Researcher: The target is the REDY-like protein HapK from Rubrobacteraceae, and the binder is a small helical protein.
Target sequence: MPTMIVLVNLKEHVAPEEYERWLDERYVPAILDLPSVDEWRGHRVSGLAESGGEPPYGYIVTVEINDREQLGRDMESERVQTLLGEVGEYAEVTQLMTERFV
Starting binder: MSVAEELREAYAKSPDDFPELVRYLMRALARRGFRDPADSEEVVEELEEIIEFLKGSDDPDARRLYNAAQFYAQFFAFLAAEEAARAERAASQ

Structure prediction before any mutation:
């Protein structure tokens, strides 16, 4: 079962509170309605664990996906396409498909 | 017919319907890429044609479609790289 990891940096003009409100009120509820998605977890990065340097990302998101074929069907939705277009107004994202090994 | 040719023809015939055609094509590409990771490289190439066509537009609908297309292309470029790495490991075994 794949886990999608999303590395997020907000665009310069975007307030974190604005992004988090949009996630809470619109984006996350819609994503969790998808049959292929079991969980969506967002993490605000507070810093590097071993140093005081600047972390490379502002947020890290994990999405638990239960069925790759169903994800494809879910992604056919105009609603999902619209939501993905809106993400780009808030943030630059890097998506990684991963597989849990432990 | 290539995605670029379809877009040029559709725009020439009905500019007002063009965003709907783009939305349809992007959904079809996403389904194809999710169903078969081996298709991811070709899916990326077709999404890049859409991205290039939408590049620089000031229309709000076109801007949102551009963002969505970049999102899909980034995702399928990752899948294509994974597929290539898997094939290389298999060939080296």
């Amino acid at each position: 079962m794949p886990t999608m990891i999303v590395l997020v940096n907000l665009k310069e003009h975007v307030a974190p509170e604005e992004y988090e409100r949009w996630l809470d009120e619109r984006y996350v509820p819609a994503i969790l309605d998808l049959p292929s998605v079991d969980e969506w977890r967002g993490h605000r990065v507070s810093g590097l664990a071993e140093s005081g340097g600047e972390p490379p990302y502002g947020y890290i998101v994990t999405v638990e996906i239960n069925d790759r074929e169903q994800l494809g069907r879910d992604m056919e939705s105009e609603r999902v396409q619209t939501l993905l277009g809106e993400v780009g107004e808030y943030a630059e994202v890097t998506q990684l498909m991963t597989e849990r090994f432990v | 017919m290539s995605v670029a040719e379809e877009l040029r023809e559709a725009y020439a015939k009905s500019p007002d319907d063009f965003p709907e055609l783009v939305r349809y094509l992007m959904r079809a590409l996403a389904r194809r890429g999710f169903r078969d990771p081996a298709d991811s490289e070709e899916v990326v190439e077709e999404l890049e044609e859409i991205i290039e066509f939408l590049k620089g537009s000031d229309d709000p609908d076109a801007r949102r479609l551009y963002n969505a297309a970049q999102f899909y292309a980034q995702f399928f470029a990752f899948l294509a790289a994974e597929e290539a790495a898997r094939a290389e490991r298999a060939a080296s075994q």
Which effects on binding are we discussing, measured ones?

Modeller: No. The structures and the binding effects alike come from computation; no experiment stands behind them.

Researcher: The first step is F34I, in the binder's helix 2. Might this variant be expected to bind the target more poorly?

Modeller: No; predicted binding is about the same, and the parent stays. Phe34 packs against the target's Leu71, Gly72 and Met75, while Ile34 keeps only Gly72. The binder's Gln74 also loses a hydrogen bond to the backbone of the target's Gln95. Isoleucine is still greasy, which may soften the loss, but the contacts don't really explain a tie.

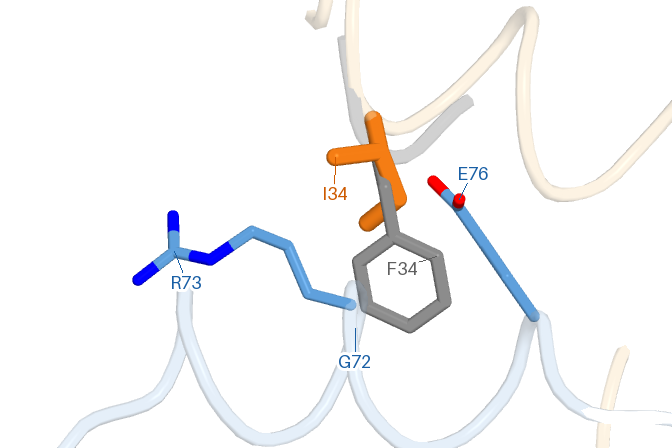
Close-up of F34I near the target's Gly72, Arg73 and Glu76, with the old binder laid onto the new pose: old side chain gray, new one orange, target residues blue. The close-ups each come from a single predicted structure, whose polar contacts are dashed; only those that persist from model to model count as bonds in the text.

Researcher: The next step pairs R64S with A68F, both in helix 4. Compared with the parent, does this version have improved binding to the target?

Modeller: No, predicted binding declines, so the parent is kept. In the parent, Arg64 forms a salt bridge with the target's Glu89, and the small Ala68 sits lightly against the target's Gln81, Leu84 and Gly85. The variant's placement is too uncertain to read new contacts. Serine has no charge to offer Glu89, which may contribute, but the pair can't be separated.

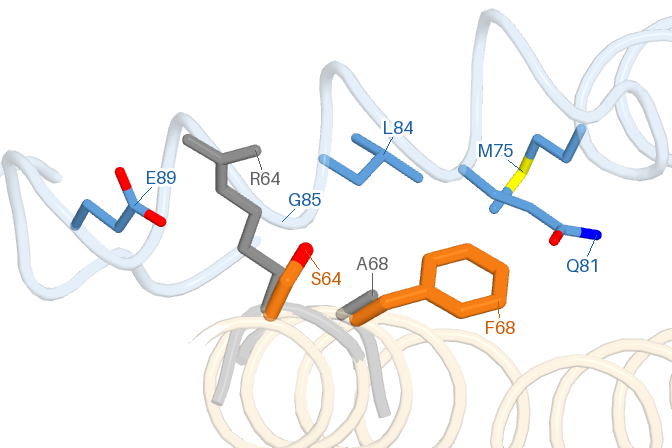
Close-up of R64S and A68F, with the target's Met75, Gln81, Leu84, Gly85 and Glu89.

Researcher: Now M26E in helix 2 comes with P37L in helix 3. Would this variant be a stronger or a weaker candidate for binding the target?

Modeller: Weaker, it seems, and by a wide predicted margin; the parent stands. Met26 packs on the target's Gln81, whereas Pro37 has no lasting contact with the target. The model finds no dependable position for the variant. A likely factor is charge: glutamate adds a negative group near the target's own Glu78.

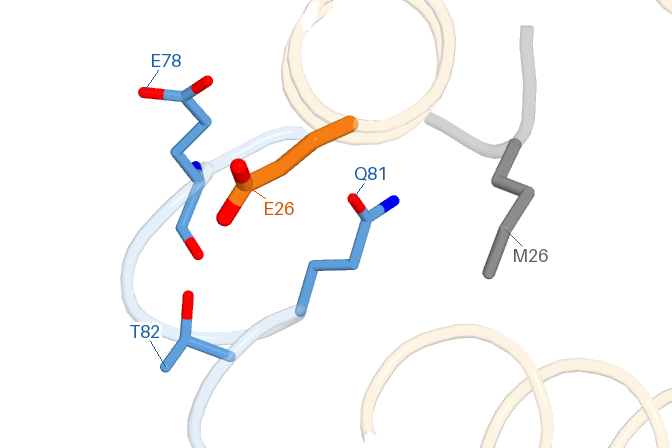
Close-up of M26E, laid onto the earlier design's pose, with the target's Glu78, Gln81 and Thr82.

Researcher: Helix 2 changes again, with M26Q and R27V together. Would you expect them to loosen this binder's hold on the target?

Modeller: Yes, the predicted hold loosens, and the parent is unchanged. Met26 packs on the target's Gln81. Arg27 does more: its side chain hydrogen-bonds to the backbone of the target's Glu76 and packs along Glu76, Ser77 and Glu78. No reliable contacts can be listed for the variant. Valine can neither make that hydrogen bond nor carry a charge, a plausible part of the loss, though M26Q may share it.

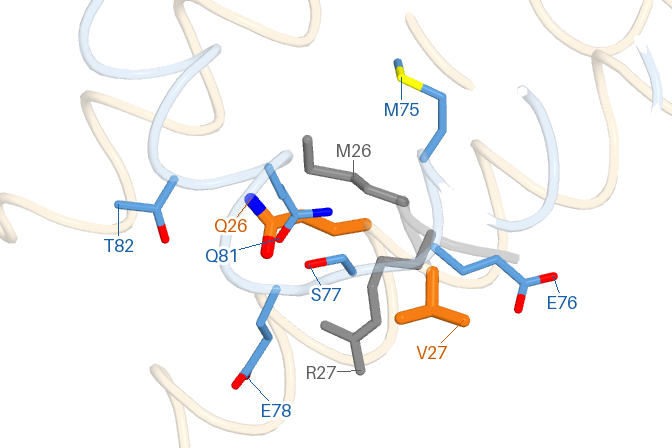
Close-up of M26Q and R27V, laid onto the earlier design's pose, with the target's Met75, Glu76, Ser77, Glu78, Gln81 and Thr82.

Researcher: This step joins R27Y in helix 2 to L65A in helix 4. In which direction does the pair shift affinity for the target?

Modeller: Downward; affinity is predicted to drop, and the parent remains. Arg27 has the same role as before, beside the target's Glu76, Ser77 and Glu78, while Leu65 only grazes the target's Gln81. The variant's pose is unsettled. Tyrosine is polar and large but lacks arginine's positive charge, which may matter next to two glutamates.

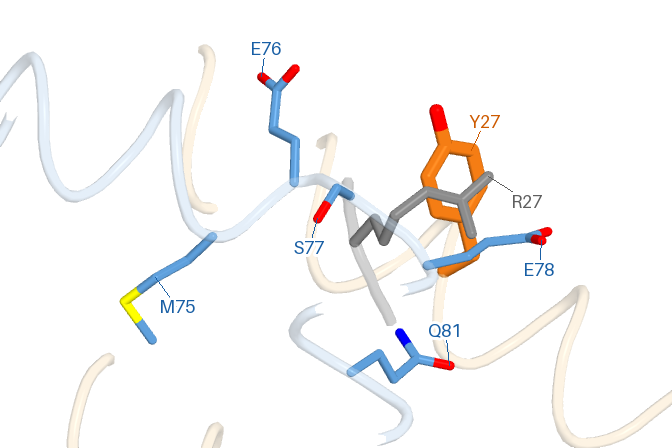
Close-up of R27Y with the target's Met75, Glu76, Ser77, Glu78 and Gln81.

Researcher: Four substitutions arrive at once: M26Y in helix 2, and R64Q, F75K and L79I in helix 4. Can this variant out-bind the parent?

Modeller: No, it is predicted to fall short, so the parent carries on. Met26 packs on the target's Gln81, Arg64 pairs with Glu89, Phe75 packs on Met4 and Met97, and Leu79 packs on Arg68. None of the replacements can be placed with confidence. F75K is a reasonable suspect, since it puts a charge where the target offers two greasy methionines, but four changes together don't prove it.

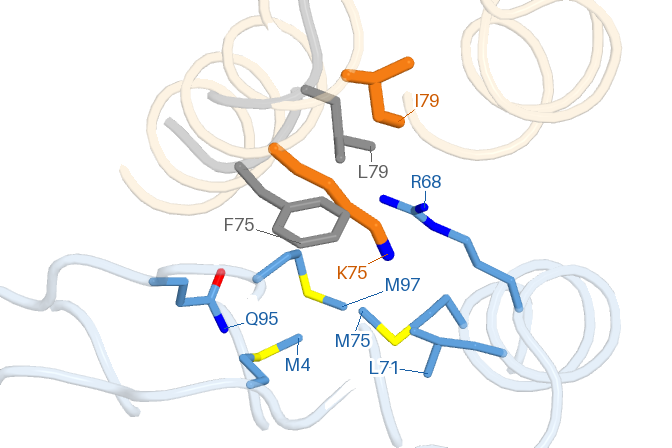
Close-up of F75K and L79I with the target's Met4, Arg68, Leu71, Met75, Gln95 and Met97.

Researcher: Here is a lone substitution, Y72E in helix 4. Might it be expected to bind the target more poorly?

Modeller: Yes, poorer binding is predicted, and the parent holds its place. Tyr72 hydrogen-bonds through its side chain to the backbone of the target's Met75, and packs on Met75 and Leu84. Glu72 has no trustworthy position in the model. Trading a broad aromatic ring for a negative charge beside greasy residues probably costs packing, and here nothing else changes to share the blame.

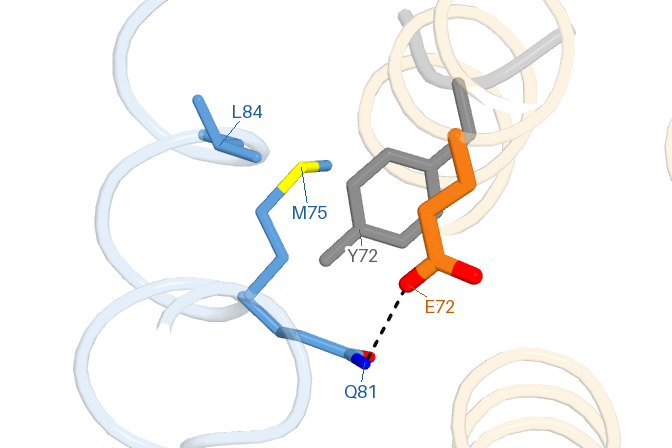
Close-up of Y72E with the target's Met75, Gln81 and Leu84.

Researcher: Next, R35Q in helix 2 goes with L65Q in helix 4. Compared with the parent, has binding to the target improved?

Modeller: No, predicted binding is on a par, and the parent stays. Residue 35 has no lasting target contact before or after. Leu65 merely brushes the target's Gln81, while Gln65 hydrogen-bonds to it. Elsewhere, the binder's Leu79 stops packing on the target's Arg68. One contact gained and one lost may roughly cancel.

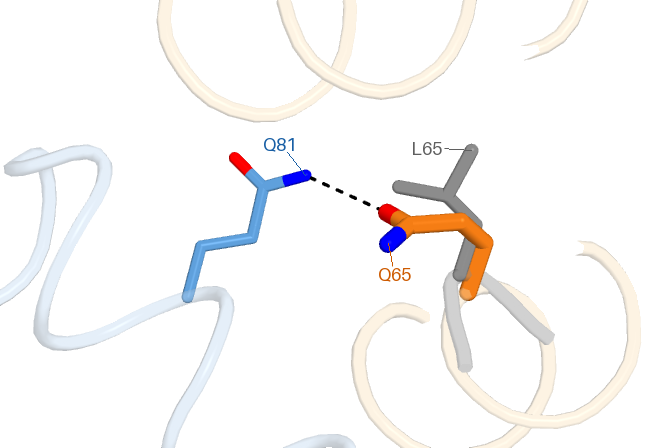
Close-up of L65Q with the target's Gln81.

Researcher: Helix 4 now takes F75W alone. Would this variant be a stronger or a weaker candidate for binding the target?

Modeller: Stronger, it seems, by a large predicted margin, and it becomes the new parent. Phe75 packs on the target's Met4 and Met97; Trp75 keeps both and adds Leu71. The binder's Arg35 also gains a salt bridge with the target's Glu76. There are losses: Arg23's backbone hydrogen bond to Gln81, Arg27's packing on Ser77 and Tyr72's packing on Met75. The larger aromatic side chain probably covers more of this greasy patch.

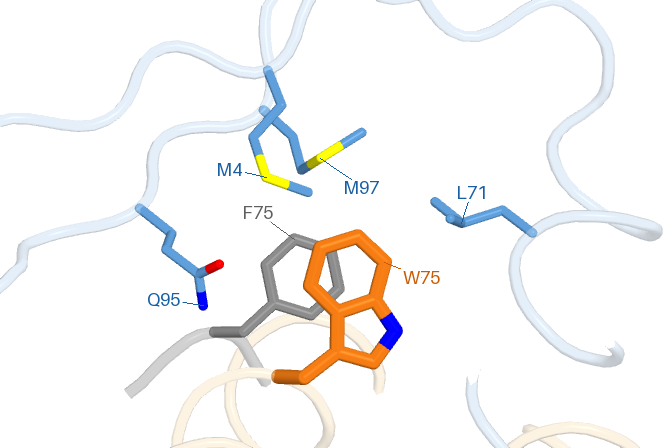
Close-up of F75W with the target's Met4, Leu71, Gln95 and Met97.

Researcher: On that parent, Y72R and E82L come together, both in helix 4. Would you expect them to loosen this binder's hold on the target?

Modeller: Yes, the predicted hold loosens greatly, and the Trp75 design remains the parent. Tyr72 hydrogen-bonds to the backbone of the target's Met75 and packs on Gln81 and Leu84; Glu82 forms a salt bridge with the target's Arg68. The variant has no well-defined pose. Leucine can't pair with Arg68, and that may add to the loss of the tyrosine, in shares the step can't reveal.

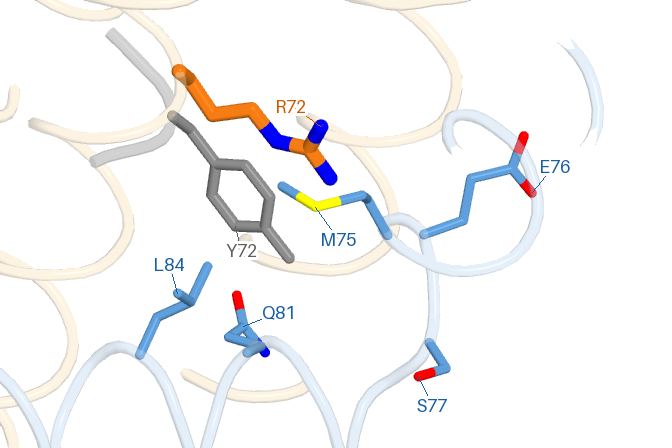
Close-up of Y72R, laid onto the earlier design's pose, with the target's Met75, Glu76, Ser77, Gln81 and Leu84.

Researcher: R35Q returns, now beside R23Y, both in helix 2. In which direction do they shift affinity for the target?

Modeller: Downward, and steeply, in the prediction; the parent is kept. Arg23 lies lightly against the target's Glu78 and Gln81, while Arg35 now has its salt bridge with Glu76. Contacts in the variant can't be read. Neutral glutamine gives up that charge pairing, which didn't exist when R35Q was tried earlier. That may explain the different result, though R23Y is also involved.

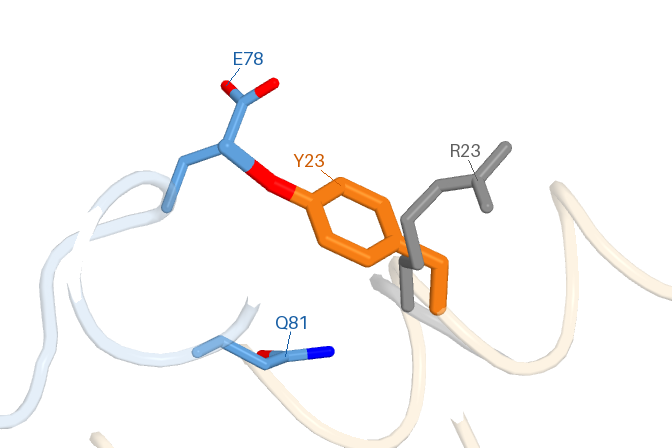
Close-up of R23Y with the target's Glu78 and Gln81.

Researcher: A30V in helix 2 now joins R64L in helix 4. Can this variant out-bind the parent?

Modeller: Yes, it is predicted to, and it becomes the new parent. Ala30 grazes the target's Glu76, and Val30 grazes Met75 as well. Arg64 packs on Gly85 and Glu89 with a salt bridge to Glu89; Leu64 gives up the charge and packs on Gly85, Glu86 and Glu89. Meanwhile the binder's Arg63 gains a salt bridge with Glu89, Asn67 a hydrogen bond to Glu89, and Tyr72 packing on Met75. So Glu89 keeps a positive partner, which may be why losing Arg64 is tolerated. The two substitutions share the credit.

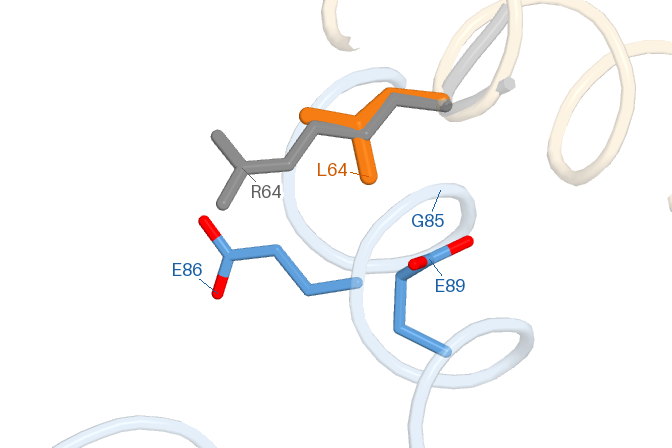
Close-up of R64L with the target's Gly85, Glu86 and Glu89.

Researcher: A68Q is next, alone in helix 4. Might it be expected to bind the target more poorly?

Modeller: Yes, poorer binding is predicted, so the parent stays. Locally it looks attractive: Gln68 still packs on the target's Gln81 and adds a side-chain hydrogen bond to its backbone. Phe34 also gains packing on Glu76, and Trp75 on Met75. But Met26 loses its packing on Gln81, Arg31 its salt bridge with Glu76, and Leu64 its packing on Gly85. The bulkier side chain may be disturbing its neighbours.

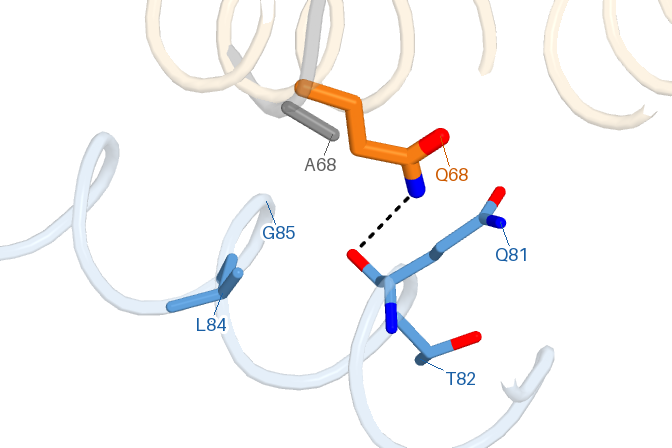
Close-up of A68Q with the target's Gln81, Thr82, Leu84 and Gly85.

Researcher: Further along helix 4 comes A90E. Compared with the parent, has binding to the target improved?

Modeller: No, predicted binding is level, and the parent is retained. Residue 90 has no lasting contact with the target as alanine or as glutamate, which fits the small effect. The one change listed is at the binder's Val30, which now packs more firmly on the target's Glu76.

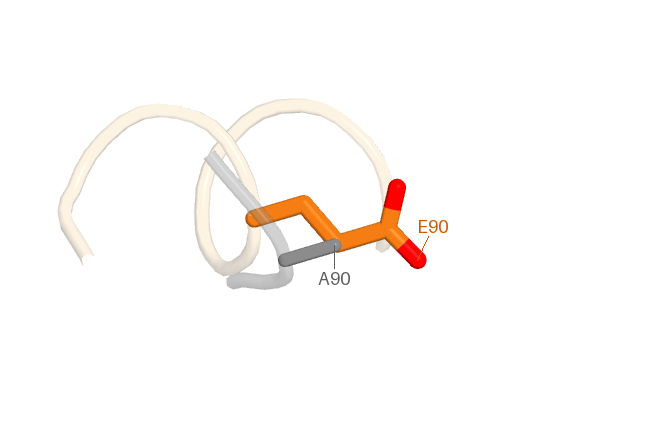
Close-up of A90E, with no target residue close enough to be drawn.

Researcher: This step combines R31K in helix 2 with A68Q, F71L and Y72N in helix 4. Would the variant be a stronger or a weaker candidate for binding the target?

Modeller: Weaker, it seems, in the prediction; the parent stands. Lys31 only grazes the target's Glu76, where Arg31 has a salt bridge. Gln68 again hydrogen-bonds to Gln81's backbone. Phe71 packs on Leu84 and Gln95; Leu71 packs on Leu84, Val87 and Val93, with a backbone hydrogen bond to Gln95. Tyr72 hydrogen-bonds to the backbones of Met75 and Gln81 and packs on Met75, Gln81 and Leu84; Asn72 keeps just a hydrogen bond to Gln81. Gln74 gains hydrogen bonds to the backbones of Val93 and Gln95, while Met26 and Arg27 lose packing on Gln81 and Glu78. Asparagine is much smaller than tyrosine, a likely part of the cost, but the four act together.

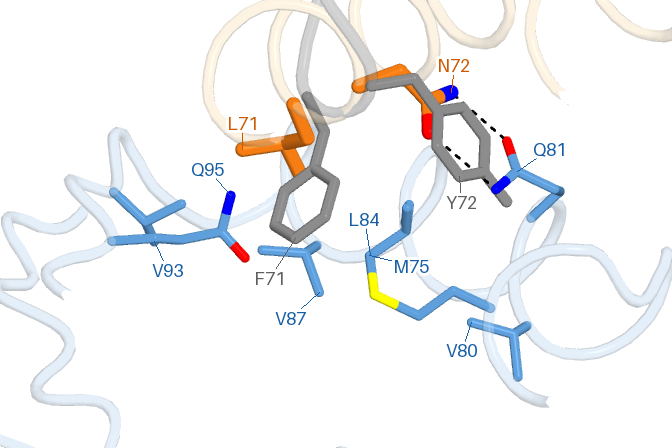
Close-up of F71L and Y72N with the target's Met75, Val80, Gln81, Leu84, Val87, Val93 and Gln95.

Researcher: Another four: R27L in helix 2, then L64P, L65D and F71I in helix 4. Would you expect them to loosen this binder's hold on the target?

Modeller: Yes, the predicted hold loosens severely, and the parent is unchanged. Arg27 hydrogen-bonds to Glu76's backbone and has packing and a salt bridge at Glu78. Leu64 packs on the target's Gly85, Glu86 and Glu89, Leu65 touches Gln81 slightly, and Phe71 packs on Leu84 and Gln95. The model can't place the replacements reliably. Proline fits badly inside a helix, so L64P is one plausible culprit among four.

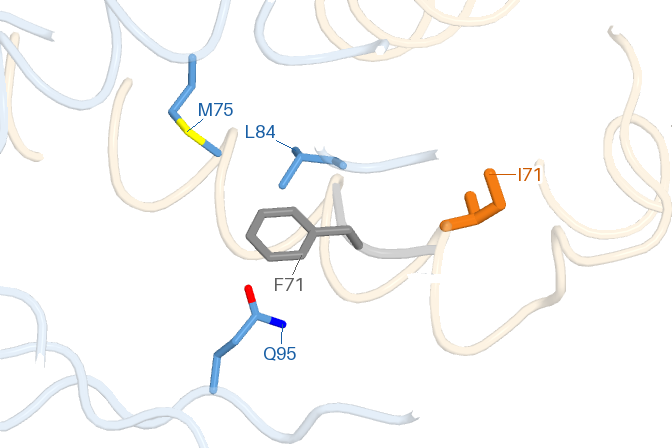
Close-up of F71I, laid onto the earlier design's pose, with the target's Met75, Leu84 and Gln95.

Researcher: F71L reappears, with R23S in helix 2, D58S in a loop and A87R in helix 4. In which direction does this set shift affinity for the target?

Modeller: Upward; affinity is predicted to rise, and this is the new parent. Arg23 packs on the target's Glu78, whereas Ser23 hydrogen-bonds to Gln81 through both its backbone and its side chain. Leu71 again trades Phe71's packing on Gln95 for Val87 and Val93, keeps Leu84, and adds a backbone hydrogen bond to Gln95. Positions 58 and 87 have no lasting contact before or after. Arg27 gains packing on Gln81, Ala68 on Leu84, and Gln74 a hydrogen bond to Val93's backbone. Leucine's greasy side chain suits the two valines, a possible reason, but the credit belongs to the set.

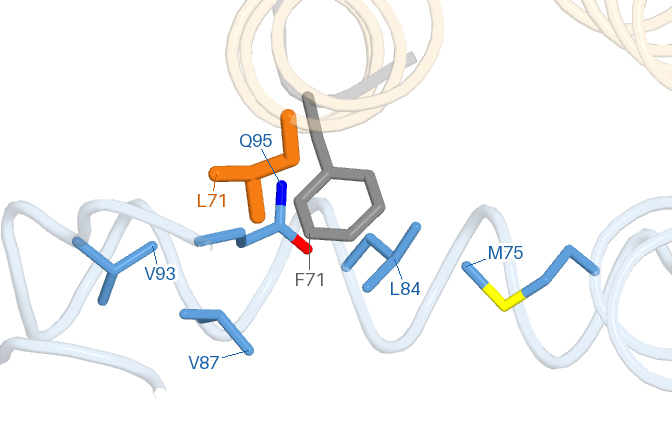
Close-up of F71L with the target's Met75, Leu84, Val87, Val93 and Gln95.

Researcher: Helix 4 now takes R63N, L65A, Y72E and E82L. Can this variant out-bind the parent?

Modeller: No, it is predicted to fall far short, and the parent stays. Arg63 packs on and pairs with the target's Glu89, Leu65 barely meets Gln81, Tyr72 hydrogen-bonds to Met75's backbone and packs on Met75, Gln81 and Leu84, and Glu82 pairs with Arg68. The variant's contacts are undefined. R63N and E82L each remove a charge that has an opposite partner on the target, which probably hurts, alongside Y72E.

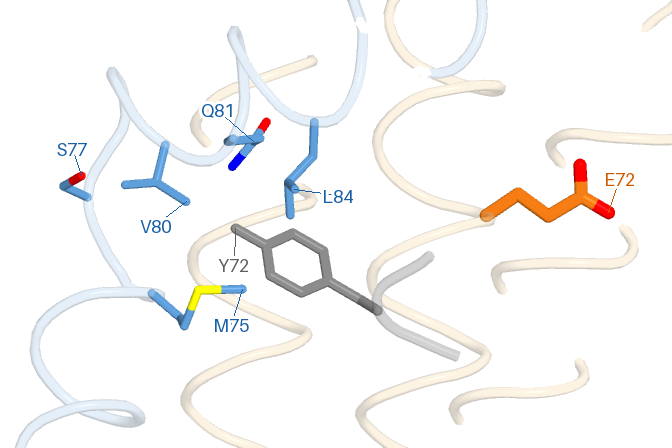
Close-up of Y72E, laid onto the earlier design's pose, with the target's Met75, Ser77, Val80, Gln81 and Leu84.

Researcher: A68Q comes back, with A12G in helix 1. Might this variant be expected to bind the target more poorly?

Modeller: Yes, much poorer binding is predicted, and the parent is kept. Residue 12 has no lasting target contact either way. Gln68 gains its hydrogen bond to Gln81's backbone but loses Ala68's packing on Leu84. Ser23 loses its backbone hydrogen bond to Gln81, Met26 its packing there, and Arg31 its salt bridge with Glu76. As with A68Q alone, the added bulk may unsettle helix 2's contacts, though A12G could contribute.

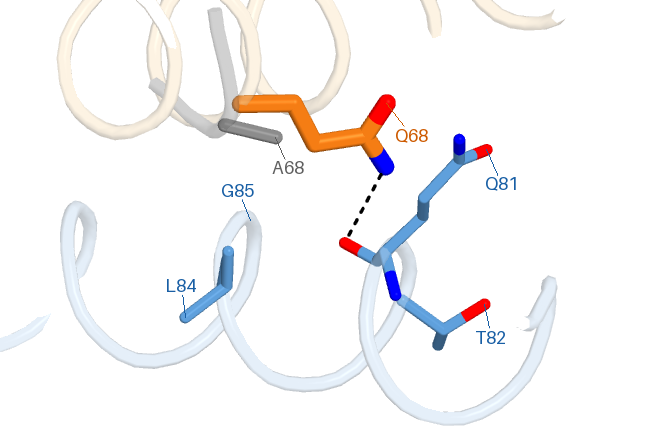
Close-up of A68Q with the target's Gln81, Thr82, Leu84 and Gly85.

Researcher: With the steps complete, which design leads?

Modeller: The parent carrying R23S, A30V, D58S, R64L, F71L, F75W and A87R. It is predicted to bind far better than the starting design.
Final binder: MSVAEELREAYAKSPDDFPELVSYLMRALVRRGFRDPADSEEVVEELEEIIEFLKGSSDPDARLLYNAAQLYAQWFAFLAAEEAARRERAASQ

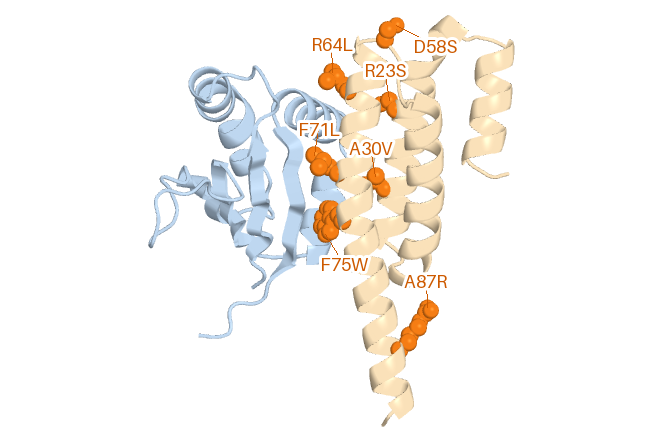
The whole final complex, target pale blue and binder pale orange, with side chains that differ from the start as orange spheres.

Researcher: So what does this target want from a binder?

Modeller: The predictions favor two helices working together. On helix 4, position 75 wants a large aromatic: tryptophan, tested alone, gives the clearest gain, against the target's Leu71, Met75 and Met97. Position 72 wants tyrosine; glutamate alone weakens predicted binding, and arginine and asparagine appear only in losing sets. Position 68 favors small alanine, because glutamine loses even when it adds a hydrogen bond. Leucine at 64 and 71 appears in improved designs, but always with other changes, and F71L also sits in a losing set.

Charge should complement the target. On helix 2, arginines at 27, 31 and 35 face the target's Glu76 and Glu78; on helix 4, Arg63 meets Glu89 and Glu82 meets Arg68. Replacing these tends to accompany losses, though never in isolation, and R35Q costs nothing while Arg35 lacks its salt bridge. Met26 is also best left alone, with the same doubt. Position 34 tolerates isoleucine, at least in the starting design.

What to avoid, then, is negative charge at 72, extra bulk at 68, and probably the loss of charges that already have partners. A new hydrogen bond is no guarantee of a better binder if neighbouring contacts pay for it.